Redesigning a nanobody against XerD

The target was the site-specific recombinase XerD from Rhizobiaceae.

Target sequence: MIARLNDFFGDMLISEIRGKTCREFADDRGNEGGARRDLEVLRAAVNYYHAEHTLDMVPKITLPQKGTPRQKWLTRKEVAKLLRAARDEKQCGHLVRLIMIGLYTGTRLSAILNLQWIPNVNGGHVDLDRGVIYRKAEGERVAHNKRKTPVKIPPRLLRFLRYWKLADTKTDSEGRKVTLRYVVHYAGEKIVKPHKAFRTVRGAAGFDDDVTPHVLRHTRATWLAQAGIDTEQAAASLGLTSEEFERTYAHASPDFQNEAANAF

Starting nanobody: QLQLQESGPGLVKPSETLSLTCTVSGGSVSDSDYDWGWIRQPPGKGLEWIGHITEFLLTIYNPSLENRVTISVDTSKNQFSLKLSSVTAADTAVYYCARIDAETGKIDHRGQGTLVTVSS

Structure prediction before any mutation:
Amino acid sequence: MIARLNDFFGDMLISEIRGKTCREFADDRGNEGGARRDLEVLRAAVNYYHAEHTLDMVPKITLPQKGTPRQKWLTRKEVAKLLRAARDEKQCGHLVRLIMIGLYTGTRLSAILNLQWIPNVNGGHVDLDRGVIYRKAEGERVAHNKRKTPVKIPPRLLRFLRYWKLADTKTDSEGRKVTLRYVVHYAGEKIVKPHKAFRTVRGAAGFDDDVTPHVLRHTRATWLAQAGIDTEQAAASLGLTSEEFERTYAHASPDFQNEAANAF
Amino acid sequence: QLQLQESGPGLVKPSETLSLTCTVSGGSVSDSDYDWGWIRQPPGKGLEWIGHITEFLLTIYNPSLENRVTISVDTSKNQFSLKLSSVTAADTAVYYCARIDAETGKIDHRGQGTLVTVSS
Repeated sequence: MIARLNDFFGDMLISEIRGKTCREFADDRGNEGGARRDLEVLRAAVNYYHAEHTLDMVPKITLPQKGTPRQKWLTRKEVAKLLRAARDEKQCGHLVRLIMIGLYTGTRLSAILNLQWIPNVNGGHVDLDRGVIYRKAEGERVAHNKRKTPVKIPPRLLRFLRYWKLADTKTDSEGRKVTLRYVVHYAGEKIVKPHKAFRTVRGAAGFDDDVTPHVLRHTRATWLAQAGIDTEQAAASLGLTSEEFERTYAHASPDFQNEAANAF
Repeated sequence: QLQLQESGPGLVKPSETLSLTCTVSGGSVSDSDYDWGWIRQPPGKGLEWIGHITEFLLTIYNPSLENRVTISVDTSKNQFSLKLSSVTAADTAVYYCARIDAETGKIDHRGQGTLVTVSS
């Protein structure tokens, strides 16, 4: 938590913490939601220090807007380039599953990384029989403003998930079938830090630094809006309210982008 | 009118690679509504799914064949292909290429089939 803030701000004077440097921090991190949380911690620390020691000037910590999307979304051809690069680059094949799940369900990165083949107390799970991904852990209390709704698995993704579960199931020396725990894994191990591999793959696909993992969710949302999917259903699948979805993606509707209508 | 036409050698020697091409007319292999795949029918047996390739060029193969099969697409020729390595007599079959509805997962068109015999 503090390490990222210290790495960026640690040598700055408190007076140098301002809107520009906060935007630079958010850009450096590449994850607006995470950058917002980090900067909220910084703001709290500055306010606490001011309450104890009274600063001559309290810096204005500029937060990225909550839920503000990056402008980038991917066409189907661009997704094909990204997936091909993930398949072909050494030690990046685990990103194929990550990209597919993000693209077809709009599931947030941390939830994808925690997704398991069976119900569990640590993350969501895939129910192949019902064709549903449950995005919250068993017994998890969901904050009112953090919706973790189940999502119906699109048929194409469902076929890949069935294949991936078969690939992740081995017979041990005693003849018992053993399935790996995590849906997205590297050699059976949970992925903790996917960003280096993602940077490698996007570079190989010819994209610059505006293509980040959260672009997958933005792409899904944009595709749903372009297809004219009912706002309430699209928002629910993304864990958004209808108002949040409309505010961000309404301009992508068929009335505005006839060319994009053929993307589905 | 969509048409799928298999082509390739009808005779392949054991241990060599079986190679077939499917030429698509009246449609596009780049059409995002469809996946493209191969099935086969050995003599006197039922249909066996080999695998298919998606619009994103990702493949799903029958696990029993996975180590020996490659499916690929050539968009410039509007074709997709099958390579099956290290063939044996058990790979003798009528091979069909197929268009698969991406939403339902069901084959909605297939070719007439081509017999491939694996023999010395």

Every structure and outcome here came from computational prediction, not laboratory measurement.

The first candidate combined the nanobody swaps I60L and E103D, and the predicted effect was negative. In CDR2, Ile60 had rested against XerD's Arg159, Phe160 and Tyr163, while Glu103 in CDR3 only grazed the target. No reliable pose emerged to explain why such conservative changes hurt.

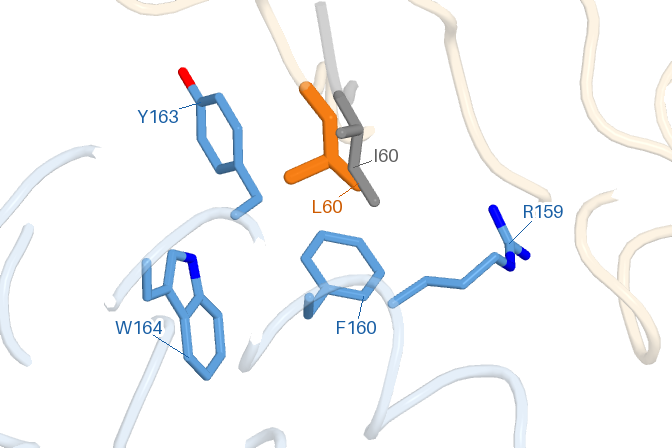
I60L beside XerD's Arg159, Phe160 and Tyr163, with the old side chain gray, the new one orange and target residues blue. These views use one predicted model apiece and draw its polar contacts as dashes; the text goes by what most predictions agree on, which may be fewer bonds.

D35Q with E55H was predicted to be deleterious relative to the starting design, still the incumbent. Asp35 in CDR1 had formed salt bridges with XerD's Arg156 and Arg159, and Glu55 in CDR2 with its Arg76 and Arg156. The new contacts were uncertain, but removing two negative charges probably suited these arginines poorly.

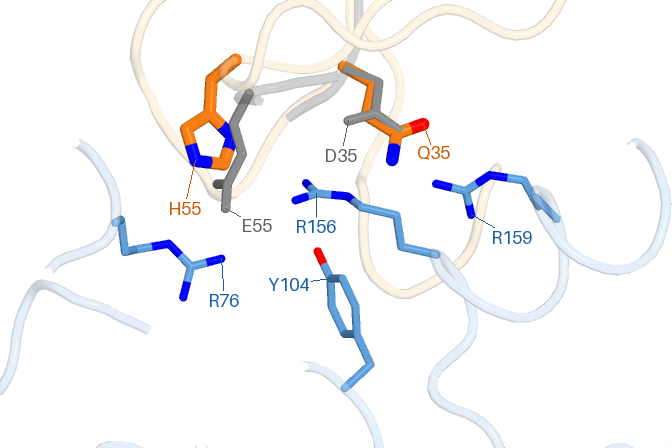
D35Q and E55H, overlaid on the incumbent's pose, near XerD's Arg76, Arg156 and Arg159.

A candidate carrying L58I and Y61R was predicted to bind more weakly. In CDR2, Leu58 had nestled among XerD's Leu83, Val96, Met100 and Phe160, while Tyr61 brushed the target's Tyr163. Altered branching might fit that hydrophobic patch badly, or added positive charge might be unwelcome; no dependable pose settled the matter.

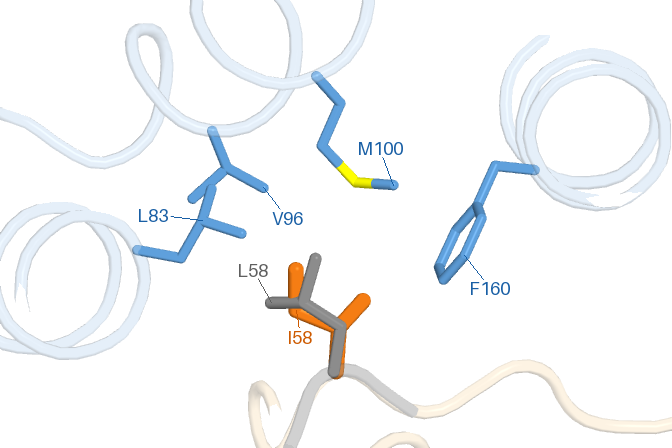
L58I among XerD's Leu83, Val96, Met100 and Phe160.

For L57W with Y61V, the predicted effect was negative. Leu57 in CDR2 had lain against XerD's Arg84 and made a backbone hydrogen bond with its Arg87. Tryptophan may have been too bulky there, although the candidate could not be placed reliably and the second swap may have contributed.

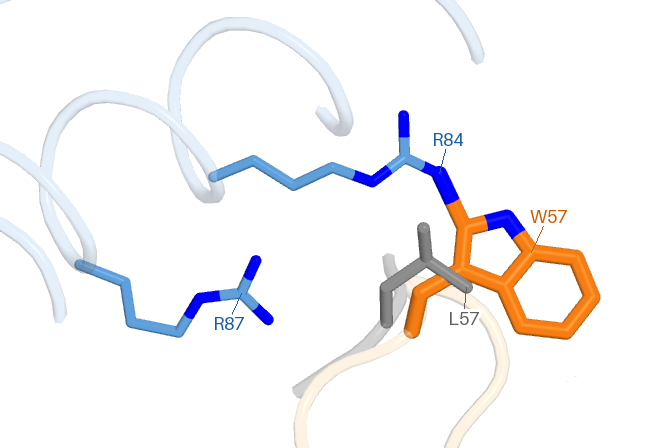
L57W beside XerD's Arg84 and Arg87.

Pairing T54I with L57I was predicted to be deleterious. Thr54 in CDR2 had touched XerD's Phe160. The swaps removed its hydroxyl and introduced branching near the backbone at binder position 57. Either might have disturbed the loop, but the resulting arrangement was unclear.

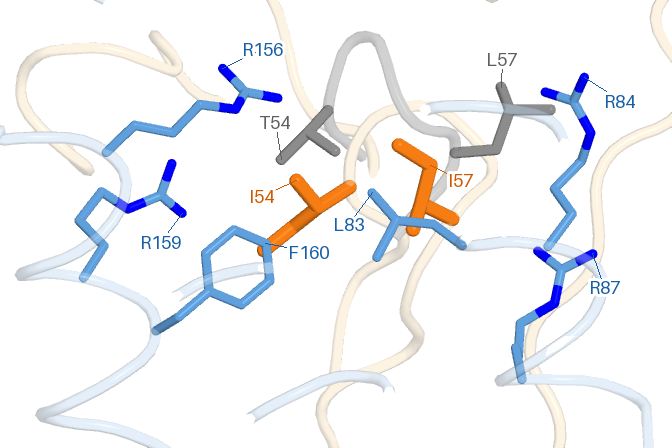
T54I and L57I near XerD's Arg84, Arg87 and Phe160.

With T54V and G105E, the nanobody was predicted to bind more weakly. Valine kept roughly the shape that had met XerD's Phe160 but lacked the hydroxyl, while glutamate replaced a CDR3 glycine just within reach of the target's Arg159. Without a trustworthy pose, the contacts left the decline unexplained.

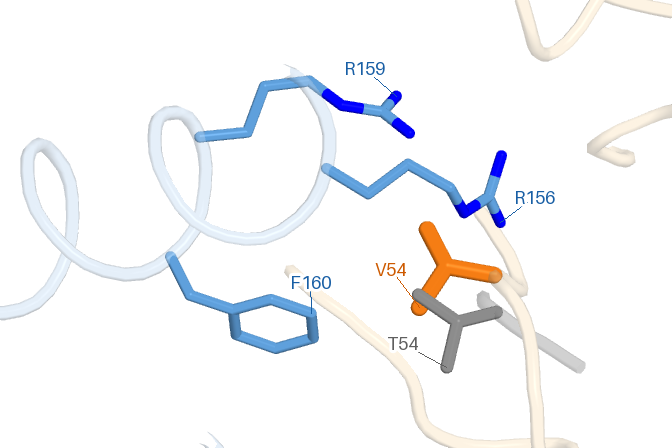
T54V beside XerD's Arg156, Arg159 and Phe160.

S32D and F56M together had a negative predicted effect. Ser32 in CDR1 had contacted XerD's Arg76 and Arg156, and Phe56 in CDR2 had fitted against its Arg76, Val79, Ala80, Leu83 and Tyr104. Flexible methionine may have replaced that broad ring poorly, though neither new side chain could be located with confidence.

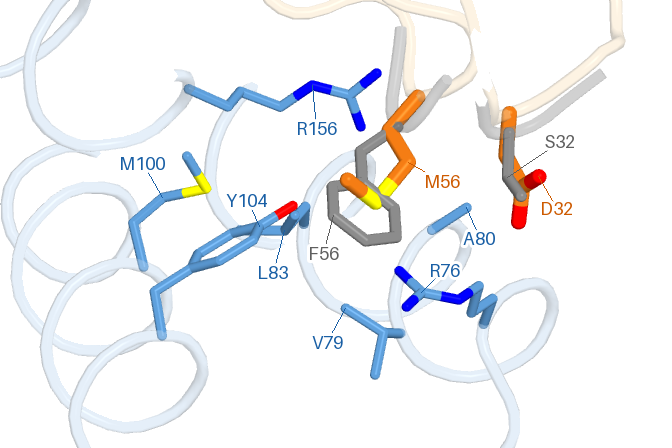
S32D and F56M near XerD's Arg76, Ala80, Leu83 and Arg156.

E103K with G105D was predicted to be beneficial. In CDR3, Lys103 only skimmed XerD's Pro155, as the glutamate had. The binder's Asp105, however, lay against the target's Arg159 and formed a salt bridge that glycine could not offer. This plausibly explained the gain, although the earlier candidate with glutamate here suggested that side-chain length or the accompanying swap also mattered. Both swaps passed into the new incumbent.

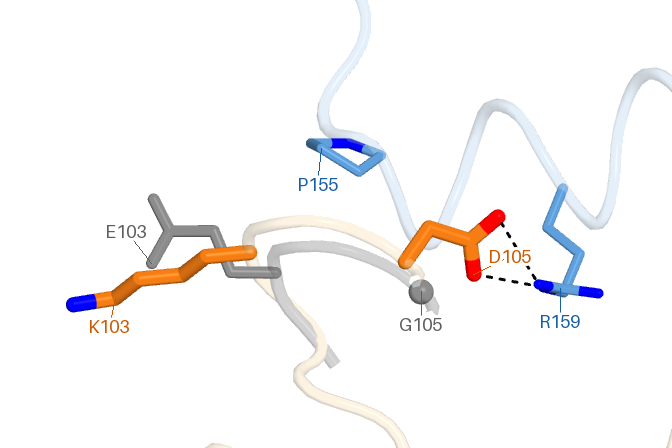
E103K and G105D beside XerD's Pro155 and Arg159.

Adding Y34Q and A102S gave a candidate predicted to bind much more tightly. Tyr34 in CDR1 and Ala102 in CDR3 had scarcely reached XerD's Arg156. Now Gln34 made a backbone hydrogen bond with it, and Ser102 settled against it with a bond between the two main chains. The binder's Asp33 also gained a salt bridge to XerD's Arg76, although binder Ser32 lost its hydrogen bond to target Arg156. Holding that arginine more closely between two loops probably helped, but neither swap could be credited alone. This candidate became the incumbent.

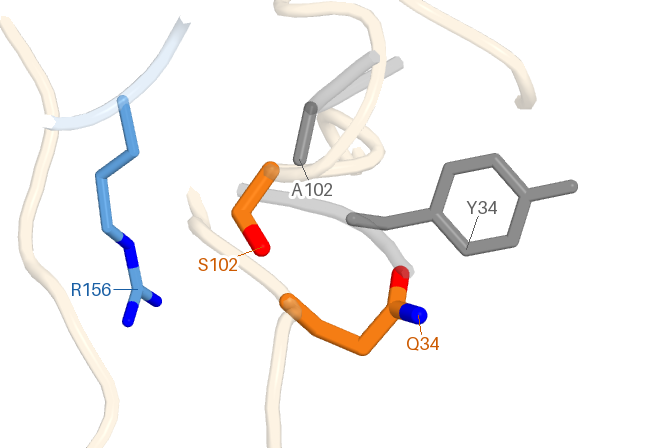
Y34Q and A102S around XerD's Arg156.

The predicted effect of L57W with D105N was strongly negative. The binder's Leu57 had leaned on XerD's Arg84 and Arg87, where tryptophan again risked crowding. Asparagine resembles aspartate in shape but lacks the charge for a salt bridge to the target's Arg159. Both explanations remained inferences, since no credible pose emerged.

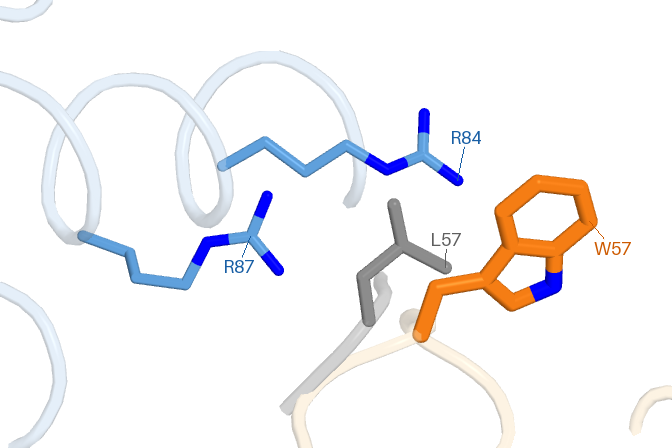
L57W near XerD's Arg84 and Arg87.

I60L with D105G was predicted to be highly deleterious. Restoring glycine removed the carboxylate paired with XerD's Arg159, while leucine reshaped the side chain facing that same arginine and the target's Phe160 and Tyr163. The new geometry was uncertain, but both swaps may have loosened one region.

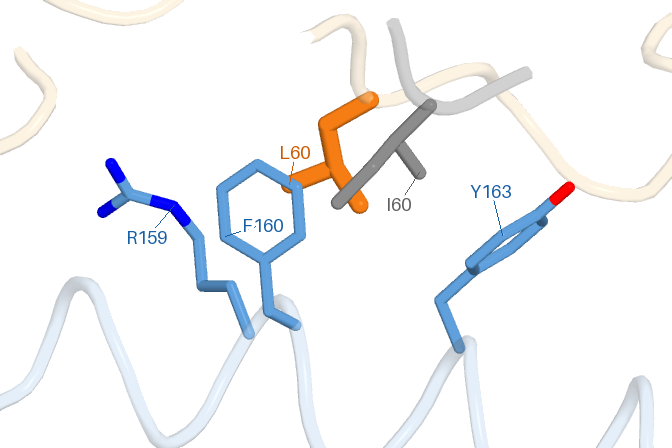
I60L next to XerD's Arg159, Phe160 and Tyr163.

The CDR1 swaps D31S and S32D yielded a candidate predicted to bind more weakly. Binder position 31 made no lasting contact before or after, while Asp32 added a salt bridge to XerD's Arg76, which serine had simply touched. The binder's Glu55 and Phe56 also engaged that arginine, but its Gln34 and Glu55 lost backbone hydrogen bonds to the target's Arg156 and Arg84, respectively. New salt bridges apparently did not repay the losses elsewhere.

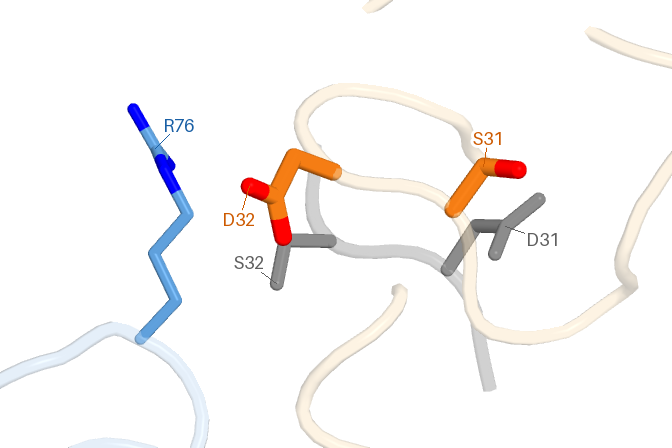
D31S and S32D with XerD's Arg76.

Combining L57Y and I60V had a large negative predicted effect. The binder's Tyr57 kept the backbone hydrogen bond to XerD's Arg87 but no longer rested against it. Its shorter Val60 reached the target's Phe160 and Tyr163 but lost Arg159. The binder's Gln34 and Phe56 also gave up contacts with XerD's Arg156, suggesting a poorer hold on these arginines.

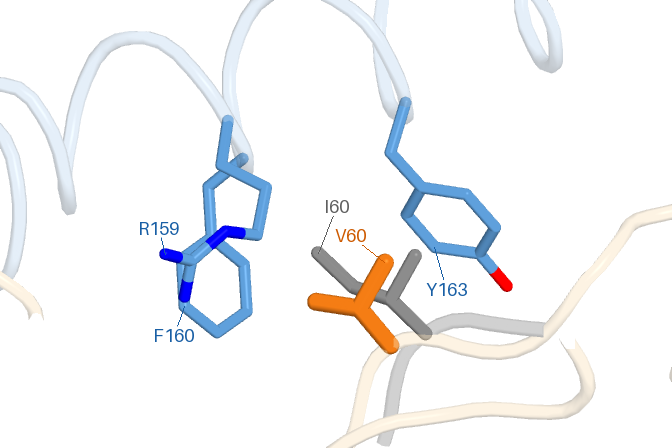
I60V beside XerD's Arg159, Phe160 and Tyr163.

With S102Q and K103W in CDR3, binding was predicted to be much weaker. The binder's small Ser102 had allowed a main-chain bond with XerD's Arg156, whereas its Lys103 hardly met the target. Larger side chains may have prevented that close approach, though their placement was unresolved.

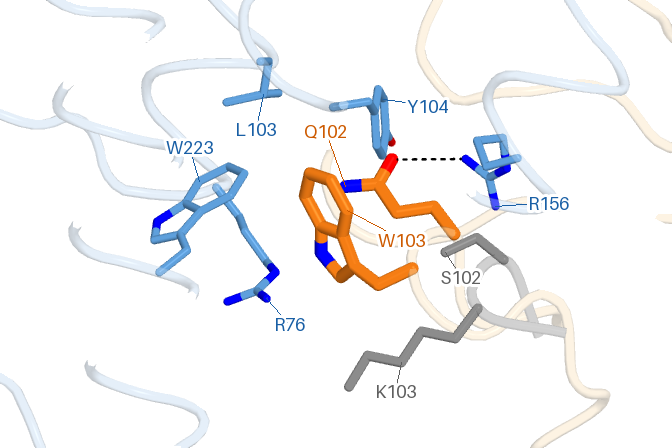
S102Q and K103W near XerD's Tyr104, Arg156 and Trp223.

F56E with I60R was predicted to be severely deleterious. Glutamate put a charge where the binder's Phe56 had met XerD's nonpolar Ala80, Leu83 and Met100, and arginine brought positive charge to a position facing the target's Arg159. No convincing pose emerged, but lost hydrophobic contact and repulsion were both plausible.

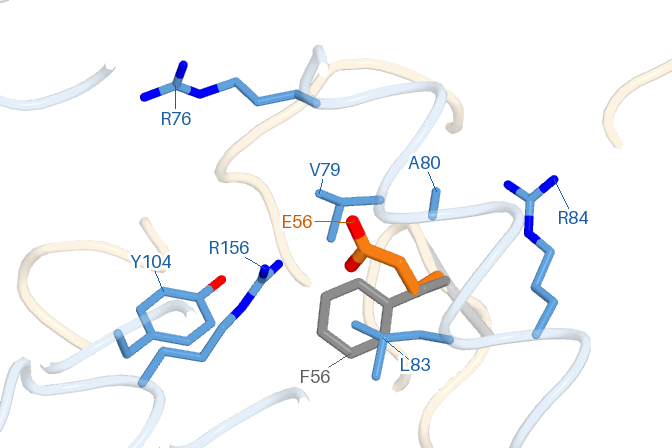
F56E, overlaid on the incumbent's pose, near XerD's Arg76, Ala80 and Leu83.

For L57G with I60D, the predicted effect was positive. The binder's Gly57 gave up leucine's packing yet kept the backbone hydrogen bond to XerD's Arg87. Its Asp60 preserved isoleucine's contacts with the target's Arg159, Phe160 and Tyr163 and added a salt bridge to that arginine, which binder Asp35 also paired with again. Nearby, binder Phe56 gained a backbone hydrogen bond to XerD's Arg87, and binder Leu58 regained contact with target Met100. Charge matching and a more pliable loop may both have helped, and both swaps were kept.

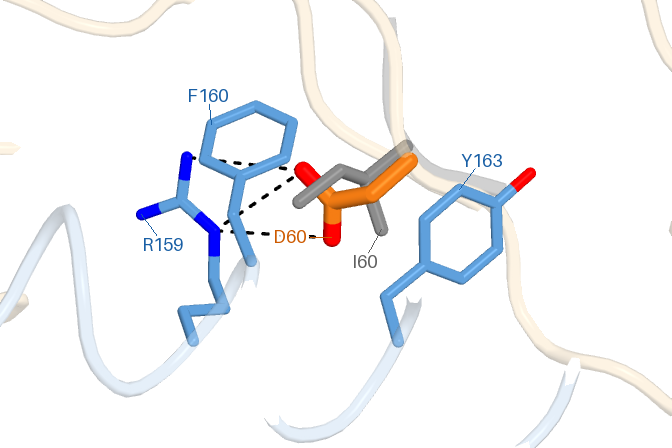
I60D beside XerD's Arg159, Phe160 and Tyr163.

That candidate was the best overall. It carried Y34Q, L57G, I60D, A102S, E103K and G105D, had a confidently modelled interface, and was predicted to bind much more tightly than the starting nanobody.

Final sequence: QLQLQESGPGLVKPSETLSLTCTVSGGSVSDSDQDWGWIRQPPGKGLEWIGHITEFGLTDYNPSLENRVTISVDTSKNQFSLKLSSVTAADTAVYYCARIDSKTDKIDHRGQGTLVTVSS

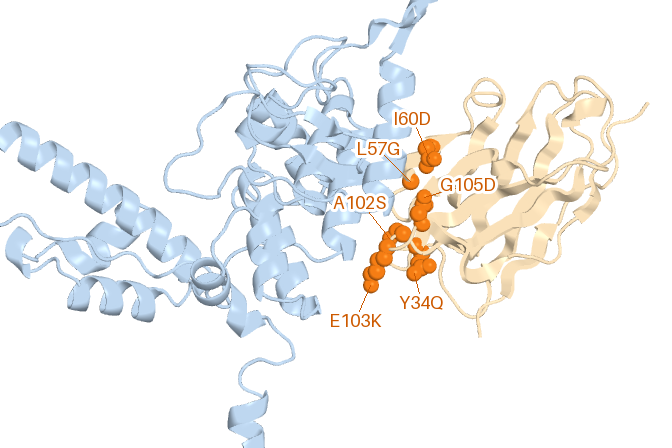
The final complex, with XerD pale blue, the nanobody pale orange and side chains that differ from the start as orange spheres.

The predictions favored a binder that met XerD's arginine-rich helices with well-placed acids: Asp33 facing target Arg76, Asp35 and Glu55 facing target Arg156, and Asp35, Asp60 and Asp105 around target Arg159. They also favored keeping the binder's hydrophobic Phe56 and Leu58 on the patch formed by XerD's Ala80, Leu83, Val96, Met100 and Phe160, with binder Thr54 alongside. Backbone hydrogen bonds completed the interface, notably at the binder's polar Gln34 and small Gly57 and Ser102.

The predictions disfavored candidates with bulky residues at binder positions 57 or 102, replacements at 54, 56 or 58, lost acids at 35, 55 or 105, or leucine, valine or arginine at 60. Extra negative charge was no general remedy, since candidates with Asp32, Glu56 or Glu105 all fell behind. Because every swap was tested with a partner, these preferences were firmer for the combinations than for any single residue.